Researcher: What is the starting design, and how does it sit on its target?

The target, an ArsR family transcriptional regulator from Actinomycetes: MADALSAAAEPTRRRLLQLLATGPRTVNELAEHFTVTRSAISQHLAVLADAGLVTARKDGRQRFYRVVPAGIAQLRAEINRFWSTELELLVHDATGTATQQPEEPPQ

The starting antibody Fv: VH: QVQLQQPGADLVRPGVSVKLSCKASGYTILITAINWVKQRPGQGLEWIGMIQFWDGQTRLSQKFKDKATLTVDKSSSTAYMQLSSPTSEDSAVYYCARPSVTRGPFAYWGQGTLVTVSA VL: DIVLTQSPASLTVSLGQRATISCRASKSVTDAGKSYLEWYQQKPGQPPKLLIYRASNLESGIPARFSGSGSRTDFTLTINPVEADDVATYYCQQNYDAPKTFGGGTKLEIK

Predicted starting complex, target first:
């Protein structure tokens, strides 16, 4: 899970997750949608598996990949922490001169 | 319903590049690719190549590497194939096609564009 | 490139009989029990229409008289019984490797 955000940032791996969201698939079925080789798709799936985002299961002679719901939930949580209050405060600090307080009128 | 819309015909002078369009509809186009297929009159089907709609990456058969250029315009949901330096051998019907997201074959075909390269 | 050889190139049958079309691949298009071979019907002036995907699965809306079988390198499309509407050219295609090659086609005619 440590590298889930990094694993999902790569465009091919993101597309693989989108396809697998529609159901379990073999490498060959996934590769139909990509210009790269089946070997390259297998390598991408291995990265996603190491990050806990997909899992493979053998069913007879076939190896099916599927999304791991817990892994997707953790990815979402990591993204949400990225947009946490601390990040929003950092953004506000970088633009903080734009939120000046008016001085009270003298008198 | 996913549909692929192609113009019916295009008359082309030799040597003048032509750009064929394939307008896609449906949400699944964002997660799949567009394939291009050539069929000369009275002949069989020939795979030209494919383009990934989301990032523009292409793969062409070796026969077409110097003949065809594939592009996409995401804002108009349109895929394009440009034929460079057309000759009479490029006179054919050109189809675009894509797999079904769930089943994966060439489930959706455009109506084809008849390209006629005048002698 | 995977070469697909269809036989016969043309086939004439009577209405109500069985038509059998063969497709042979130059290398296996089967991996882990799934065969990446499709069958299409094409009538003049129309695009190809998907009939059978992954060798044996009937596409939605296609009559049950169409069926597919085979594995590895040898595949068969069967039409039984043949009806007048089946006059067309039939193509196999492999989606195992790029380039996604097609067979040469089989023209079906009715006596």
């Amino acid at each position: 899970m440590a590298d889930a955000l990094s694993a999902a940032a790569e465009p091919t791996r993101r597309r693989l997750l989108q396809l697998l969201a529609t159901g379990p698939r073999t490498v060959n079925e996934l590769a139909e949608h990509f210009t790269v080789t089946r070997s390259a798709i297998s390598q991408h799936l291995a990265v996603l598996a190491d990050a806990g985002l997909v899992t493979a299961r053998k069913d007879g002679r076939q190896r099916f990949y599927r999304v791991v719901p817990a892994g997707i939930a953790q990815l979402r949580a990591e993204i949400n922490r990225f947009w946490s209050t601390e990040l929003e405060l950092l953004v506000h600090d970088a633009t903080g001169t734009a939120t000046q307080q008016p001085e009270e009128p003298p008198q | 319903q996913v549909q692929l819309q192609q113009p019916g015909a295009d008359l082309v002078r030799p040597g003048v590049s032509v750009k064929l369009s394939c307008k896609a509809s449906g949400y699944t186009i964002l997660i799949t690719a567009i394939n291009w297929v050539k069929q000369r009159p009275g002949q069989g089907l020939e795979w030209i190549g494919m383009i990934q709609f989301w990032d523009g990456q292409t793969r062409l058969s070796q026969k077409f590497k110097d003949k065809a250029t594939l592009t996409v315009d995401k804002s108009s949901s349109t895929a394009y194939m440009q034929l460079s330096s057309p000759t009479s051998e490029d006179s054919a019907v050109y189809y675009c096609a894509r797999p079904s997201v769930t089943r994966g074959p060439f489930a959706y075909w455009g109506q084809g564009t008849l390209v006629t390269v005048s002698a | 490139d995977i070469v697909l050889t269809q036989s016969p190139a043309s086939l004439t049958v009577s209405l109500g009989q069985r038509a059998t079309i063969s497709c042979r691949a130059s290398k296996s298009v089967t991996d882990a029990g799934k065969s990446y071979l499709e069958w299409y019907q094409q009538k003049p002036g129309q695009p190809p229409k998907l009939l059978i995907y992954r060798a044996s699965n009937l596409e939605s809306g296609i009559p049950a008289r169409f069926s597919g079988s085979g594995s590895r390198t040898d595949f068969t499309l069967t039409i039984n019984p043949v009806e007048a509407d089946d006059v067309a050219t039939y193509y196999c295609q492999q989606n195992y490797d790029a380039p996604k090659t097609f067979g040469g086609g089989t023209k079906l005619e009715i006596k």

Modeller: The structures and outcomes here are all model predictions, untested by experiment. Numbering runs sequentially along each chain, and I label antibody residues heavy or light; all others are the target's.

The heavy chain covers helical Arg15 and the stretch from His33 to Thr35. Heavy Ile31 and Trp54 lie against Arg15, while heavy Met50, Gln52 and Arg59 gather around Thr35. Light CDR-L1 reaches Thr26, Asn28, Glu29, Arg61 and Gln62. Light Arg54 forms a salt bridge with Glu32, and light Asp97 with Arg38.

Researcher: What does heavy Thr32 to Gln do?

Modeller: This CDR-H1 threonine only grazes Arg15 and His33. The variant ranks worse and has no reliable pose. The longer glutamine may be hard to accommodate there.

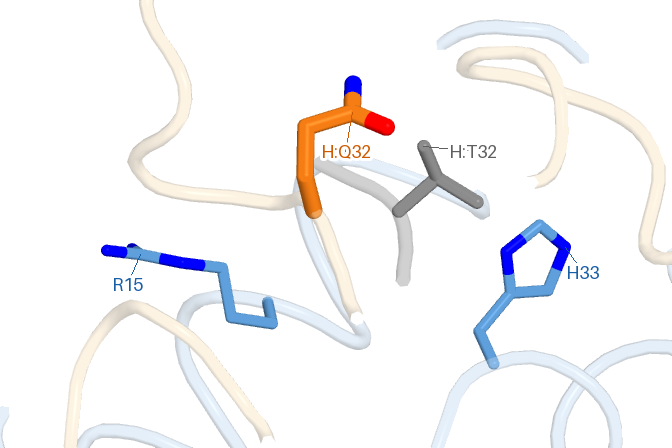
Heavy Thr32 to Gln near Arg15 and His33, with the old side chain gray, the new one orange and target residues blue. Each close-up shows one of several predicted models, with close polar atoms joined by dashes; the text goes by what most predictions agree on, which may be fewer bonds.

Researcher: And heavy Trp54 to Asp with heavy Thr102 to Gln?

Modeller: The tryptophan, in CDR-H2, rests against Arg15 and Phe34; the CDR-H3 threonine brushes Arg25. Predicted affinity falls, and the placement becomes uncertain. Aspartate could pair with arginine but cannot replace a broad aromatic face. That is a plausible cost, though either substitution could be responsible.

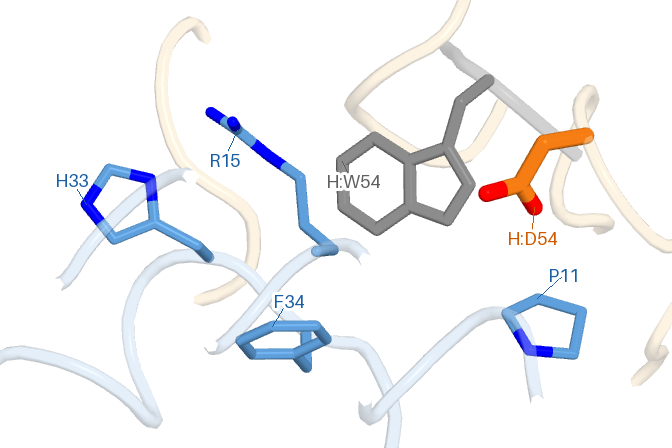
Heavy Trp54 to Asp, with target Arg15, His33 and Phe34.

Researcher: What about light Ala32 to Gly?

Modeller: This CDR-L1 alanine touches Arg61 and Gln62, and its backbone hydrogen-bonds to Gln62. The variant ranks better and becomes the parent sequence. Glycine gives up the packing but keeps the bond. The contacts don't explain the gain, though a freer backbone might let the loop settle more comfortably.

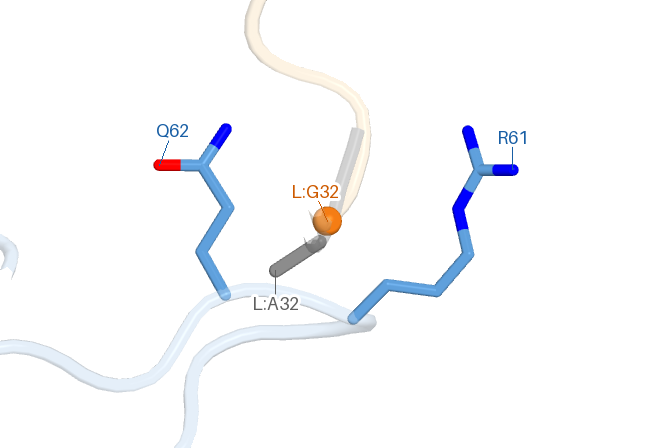
Light Ala32 to Gly beside target Arg61 and Gln62.

Researcher: Suppose we combine heavy Ile31 to Val and heavy Thr102 to Ile?

Modeller: The CDR-H1 isoleucine lies against Arg15 and Gln18, while the threonine is at the fringe, by Arg25. This variant is predicted to bind far worse, without a dependable pose. Valine's shorter reach may loosen the fit against the helix, but its effect cannot be separated from the CDR-H3 change.

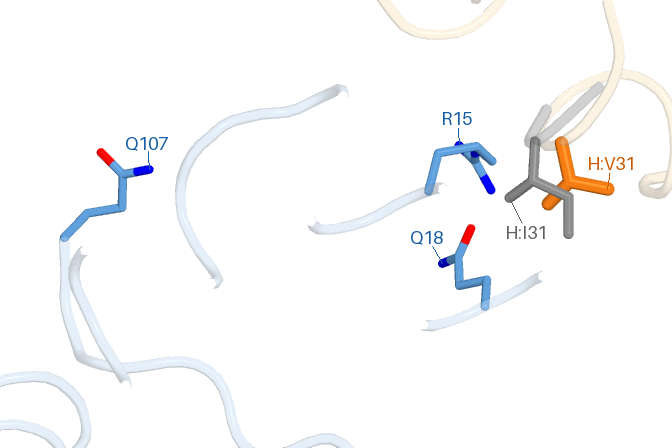
Heavy Ile31 to Val, with target Arg15 and Gln18.

Researcher: How does heavy Pro105 to Arg fare?

Modeller: The CDR-H3 proline makes slight contact with Glu32. Replacing it is predicted to destabilize the complex. The arginine hydrogen-bonds to Glu32 through its backbone, and heavy Thr32 gains a bond to His33. However, light Arg54 switches its salt bridge from Glu32 to Glu29, and light Asp31 loses its bond to Asn28. Proline's rigidity may help hold the loop in shape.

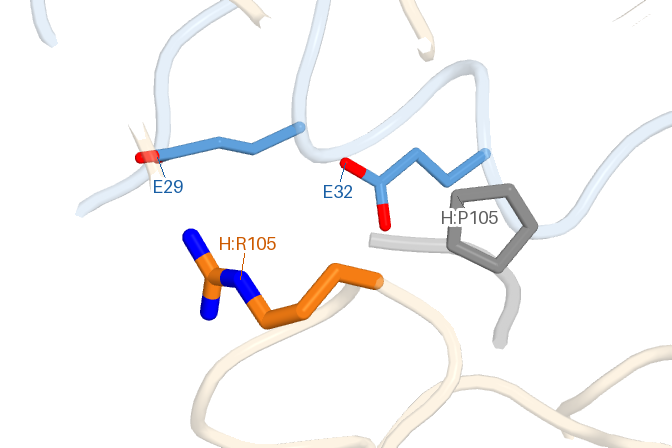
Heavy Pro105 to Arg near target Glu29 and Glu32, with the old binder overlaid on the new pose.

Researcher: And heavy Arg103 to Gly?

Modeller: This CDR-H3 arginine has no persistent contact with the target. Predicted affinity falls sharply, and no convincing pose emerges. Direct contacts offer no explanation. Glycine may make the loop too flexible, or remove a useful positive charge facing an acidic surface.

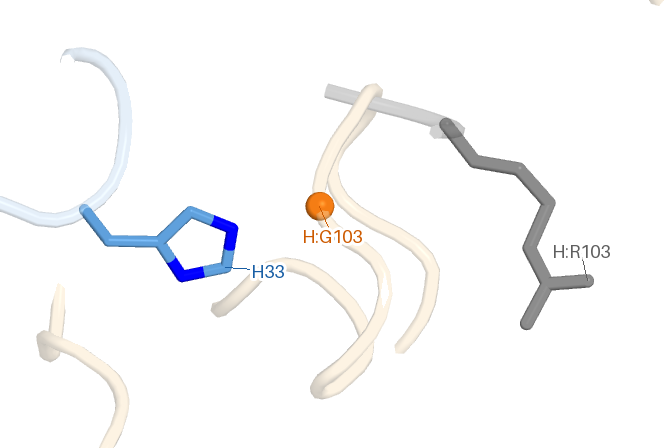
Heavy Arg103 to Gly near target His33, with the variant overlaid on the earlier pose.

Researcher: What happens with heavy Leu30 to Lys, heavy Val101 to Ile, light Gly33 to Asp and light Lys34 to Ile together?

Modeller: The leucine's backbone bonds to Arg15, and the CDR-H3 valine rests on Arg25. In CDR-L1, the glycine skims Arg61 and Gln62, while the lysine touches Gln62 and forms a salt bridge with Glu29. The combination is predicted to stabilize the complex, so all four substitutions enter the parent sequence.

Heavy Lys30 keeps the backbone bond, and heavy Ile101 reaches Leu19 and Thr22, a suitable setting for a hydrophobic side chain. Light Asp33 lies against Arg61 and bonds to its backbone. Light Ile34 stays on Gln62, light Arg54 takes over pairing with Glu29, and light Asp31 loses its Asn28 bond. The new packing and the Arg61 contact could both help, but this variant cannot apportion the credit.

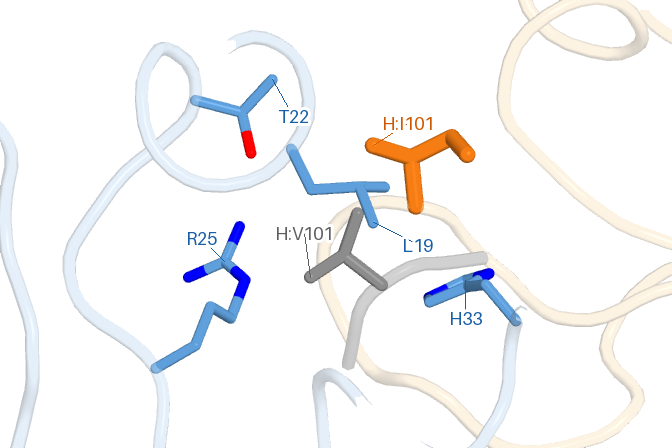
Heavy Val101 to Ile among target Leu19, Thr22, Arg25 and His33.

Researcher: What about heavy Trp54 to Arg with heavy Arg59 to Leu?

Modeller: The tryptophan covers Arg15 and Phe34; the arginine, also in CDR-H2, touches Thr35 and bonds to its backbone. The pair ranks far worse, with no trustworthy placement. A positive charge beside Arg15 could repel, and leucine's side chain cannot hydrogen-bond. Both variants lacking the tryptophan rank worse, which suggests its ring matters, though neither isolates it.

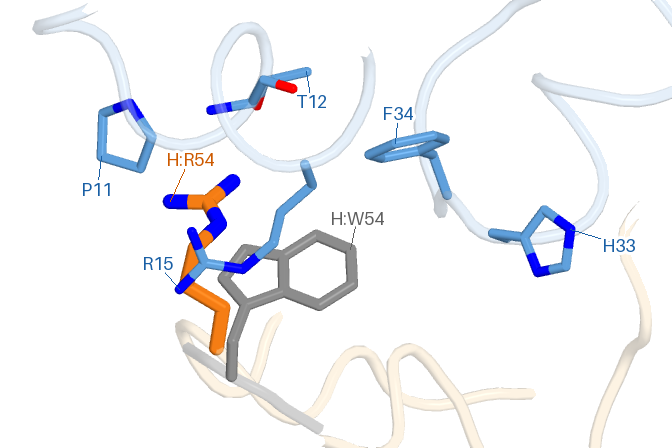
Heavy Trp54 to Arg near target Arg15 and Phe34, with the variant overlaid on the earlier pose.

Researcher: And light Tyr96 to Arg?

Modeller: This CDR-L3 tyrosine lies along Arg38 and bonds to it through its backbone. The variant is predicted to bind much worse. Heavy Ala33 picks up contact with His33, but the new arginine sits close to Arg38. Repulsion probably replaces the favorable fit of an aromatic ring against a cation.

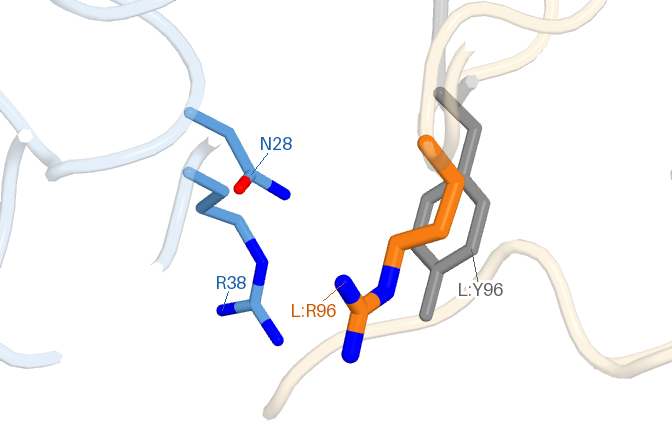
Light Tyr96 to Arg, with target Asn28 and Arg38.

Researcher: What does heavy Ile101 to Phe do?

Modeller: The isoleucine nestles against Leu19 and Thr22. With phenylalanine, predicted affinity falls. The ring keeps both contacts and adds Arg25 and His33, so touching more of the target is not enough. Its rigid bulk may fit less comfortably than a branched aliphatic chain.

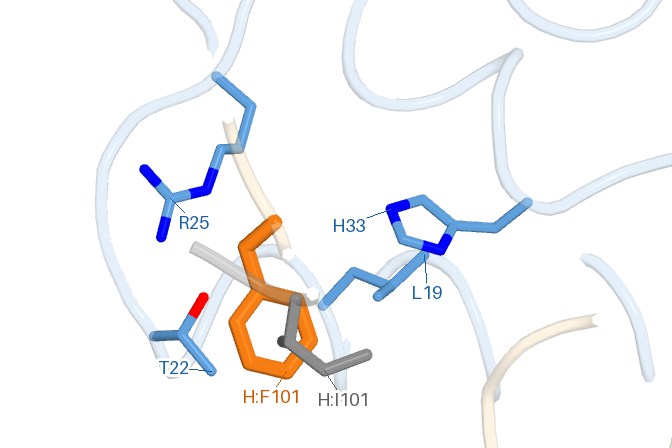
Heavy Ile101 to Phe among target Leu19, Thr22, Arg25 and His33.

Researcher: And light Asp33 to Gly, restoring the starting residue?

Modeller: The aspartate rests against Arg61 and bonds to its backbone. The reversal ranks worse. Glycine loses that bond and hardly reaches Arg61. Because this substitution stands alone, it supports a contribution from the aspartate, probably through hydrogen bonding and a charge complementary to the arginine.

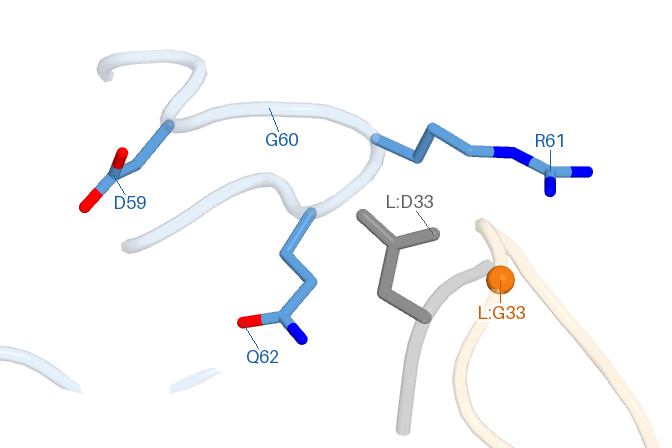
Light Asp33 to Gly beside the target stretch from Asp59 to Gln62.

Researcher: How about heavy Ile31 to Ala with light Asp97 to Leu?

Modeller: The isoleucine now spans Arg15, Gln18 and Leu19, and the CDR-L3 aspartate pairs with Arg38. Predicted affinity falls steeply, leaving the pose unresolved. Alanine offers much less hydrophobic surface, and leucine cannot form a salt bridge. Either loss, or both, could account for it.

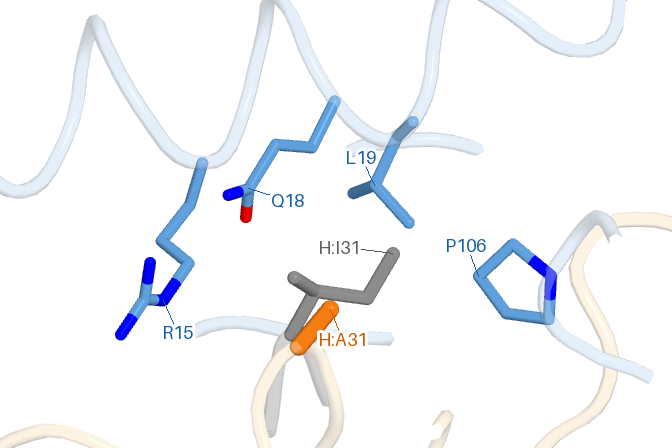
Heavy Ile31 to Ala, with target Arg15, Gln18 and Leu19.

Researcher: And light Asp33 to Leu with light Tyr36 to Phe?

Modeller: The aspartate bonds to Arg61's backbone, while the CDR-L1 tyrosine bonds to Thr26 and touches Asn28. The variant is predicted to bind worse. Leucine only skims Arg61 and Gln62; phenylalanine contacts Asn28, Glu29 and Glu32 but lacks a hydroxyl for Thr26. Light Asp31 regains its Asn28 bond, while the salt bridge to Glu29 and heavy-chain packing on Gln18 and Leu19 disappear. Losing the aspartate was already unfavorable, so the hydroxyl's own value remains uncertain.

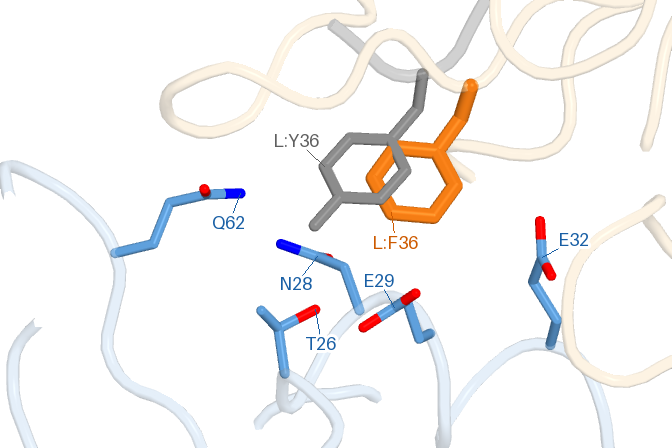
Light Tyr36 to Phe, with target Thr26, Asn28, Glu29 and Glu32.

Researcher: What about heavy Ser100 to Asp?

Modeller: This CDR-H3 serine just brushes His33. The variant ranks worse. The aspartate grazes Glu32 instead, and neighboring heavy Ile101 leaves Leu19 for Glu29 and His33. A negative charge near the glutamates may push the loop away from its hydrophobic contact.

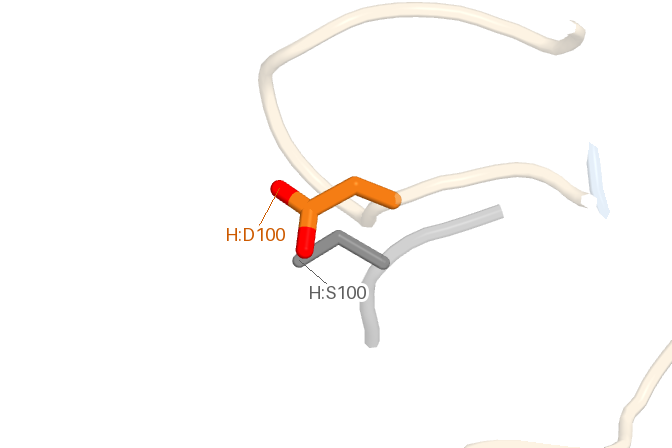
Heavy Ser100 to Asp, with no target residue close enough to be drawn.

Researcher: Suppose heavy Tyr27 to Ile, heavy Thr32 to Tyr, heavy Thr58 to Val and light Tyr36 to Arg come together?

Modeller: Heavy Tyr27 has no lasting target contact, and heavy Thr58 grazes Thr35. Heavy Thr32 now touches and hydrogen-bonds to His33, while light Tyr36 engages Thr26 and Asn28. The set is predicted to destabilize the complex greatly, and no reliable pose remains. Tyrosine may crowd heavy position 32, as glutamine may have, but no single substitution can be blamed.

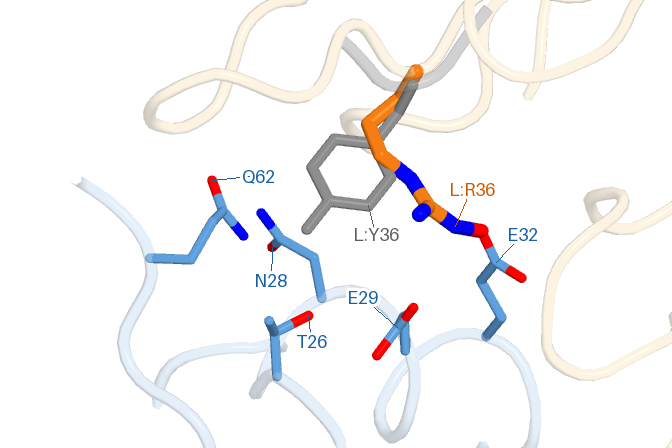
Light Tyr36 to Arg, with target Thr26, Asn28, Glu29 and Glu32.

Researcher: And heavy Phe106 to Arg?

Modeller: This phenylalanine, at the base of CDR-H3, makes no sustained target contact. Predicted affinity falls. The arginine makes none either. Heavy Ile101 gains a backbone bond to Thr22, but light Asp33 loses its bond to Arg61. Phenylalanine here commonly supports the interface between heavy and light chains, so the effect may be indirect.

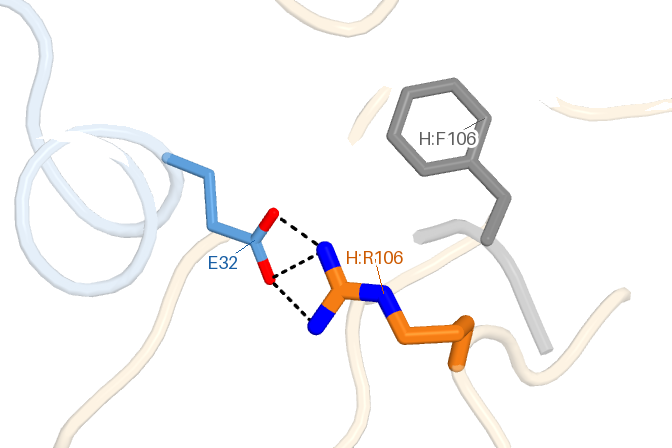
Heavy Phe106 to Arg near target Glu32, with the old binder overlaid on the new pose.

Researcher: What about heavy Gly104 to Arg with light Arg54 to His?

Modeller: The CDR-H3 glycine scarcely meets Glu32, and the CDR-L2 arginine forms a salt bridge with Glu29. The variant is predicted to bind better and becomes the parent sequence. Light His54 rests against Glu29, while heavy Arg104 has no consistent target contact. Heavy Ile101 gains a backbone bond to Thr22, and heavy Arg103 now lies against Arg25 and Glu29, forming a salt bridge with the latter. The benefit may come from a resettled CDR-H3, though neither substitution is isolated.

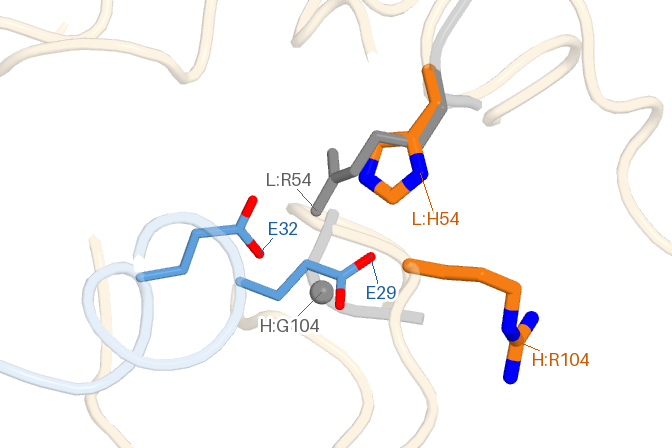
Light Arg54 to His and heavy Gly104 to Arg, with target Glu29 and Glu32.

Researcher: Which design comes out best overall?

Modeller: That one, which ranks far better than the start and has a confidently predicted interface. It carries heavy Lys30, Ile101 and Arg104, and light Gly32, Asp33, Ile34 and His54.

Its sequence: VH: QVQLQQPGADLVRPGVSVKLSCKASGYTIKITAINWVKQRPGQGLEWIGMIQFWDGQTRLSQKFKDKATLTVDKSSSTAYMQLSSPTSEDSAVYYCARPSITRRPFAYWGQGTLVTVSA VL: DIVLTQSPASLTVSLGQRATISCRASKSVTDGDISYLEWYQQKPGQPPKLLIYHASNLESGIPARFSGSGSRTDFTLTINPVEADDVATYYCQQNYDAPKTFGGGTKLEIK

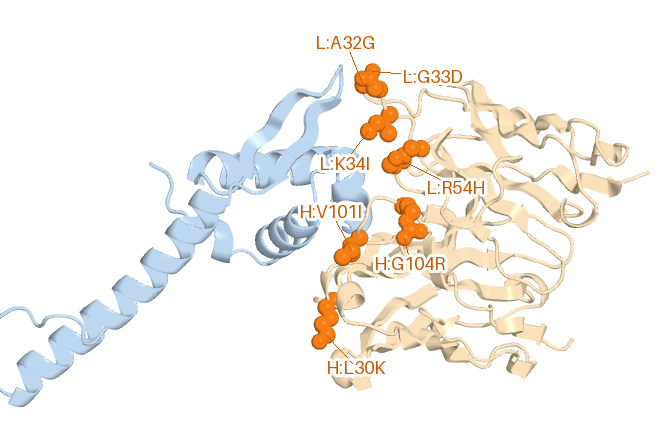
The final complex, with the target pale blue, the binder pale orange and side chains that differ from the start as orange spheres.

Researcher: So what does this target want from a binder?

Modeller: The predictions favor hydrophobic cover from Arg15 to Thr22: heavy Ile31 along the helix, aromatic heavy Trp54 on Arg15 and Phe34, and branched heavy Ile101 on Leu19 and Thr22. Small, polar heavy Thr32 suits His33. Heavy Met50, Gln52 and Arg59 surround Thr35, and light Tyr36 bonds to Thr26, though their individual contributions are unresolved.

They also favor complementary charge: light Asp33 at Arg61, light Asp97 beside aromatic light Tyr96 at Arg38, and heavy Arg103 at Glu29. Glycine suits light position 32, while heavy Pro105 and Phe106 appear worth keeping for loop support.

They argue against positive charge beside Arg38, negative charge near Glu32, glycine at heavy position 103, and extra bulk at heavy positions 32 and 101. Shrinking heavy Ile31 or replacing heavy Trp54 also looks unfavorable, although that evidence comes only from combined substitutions.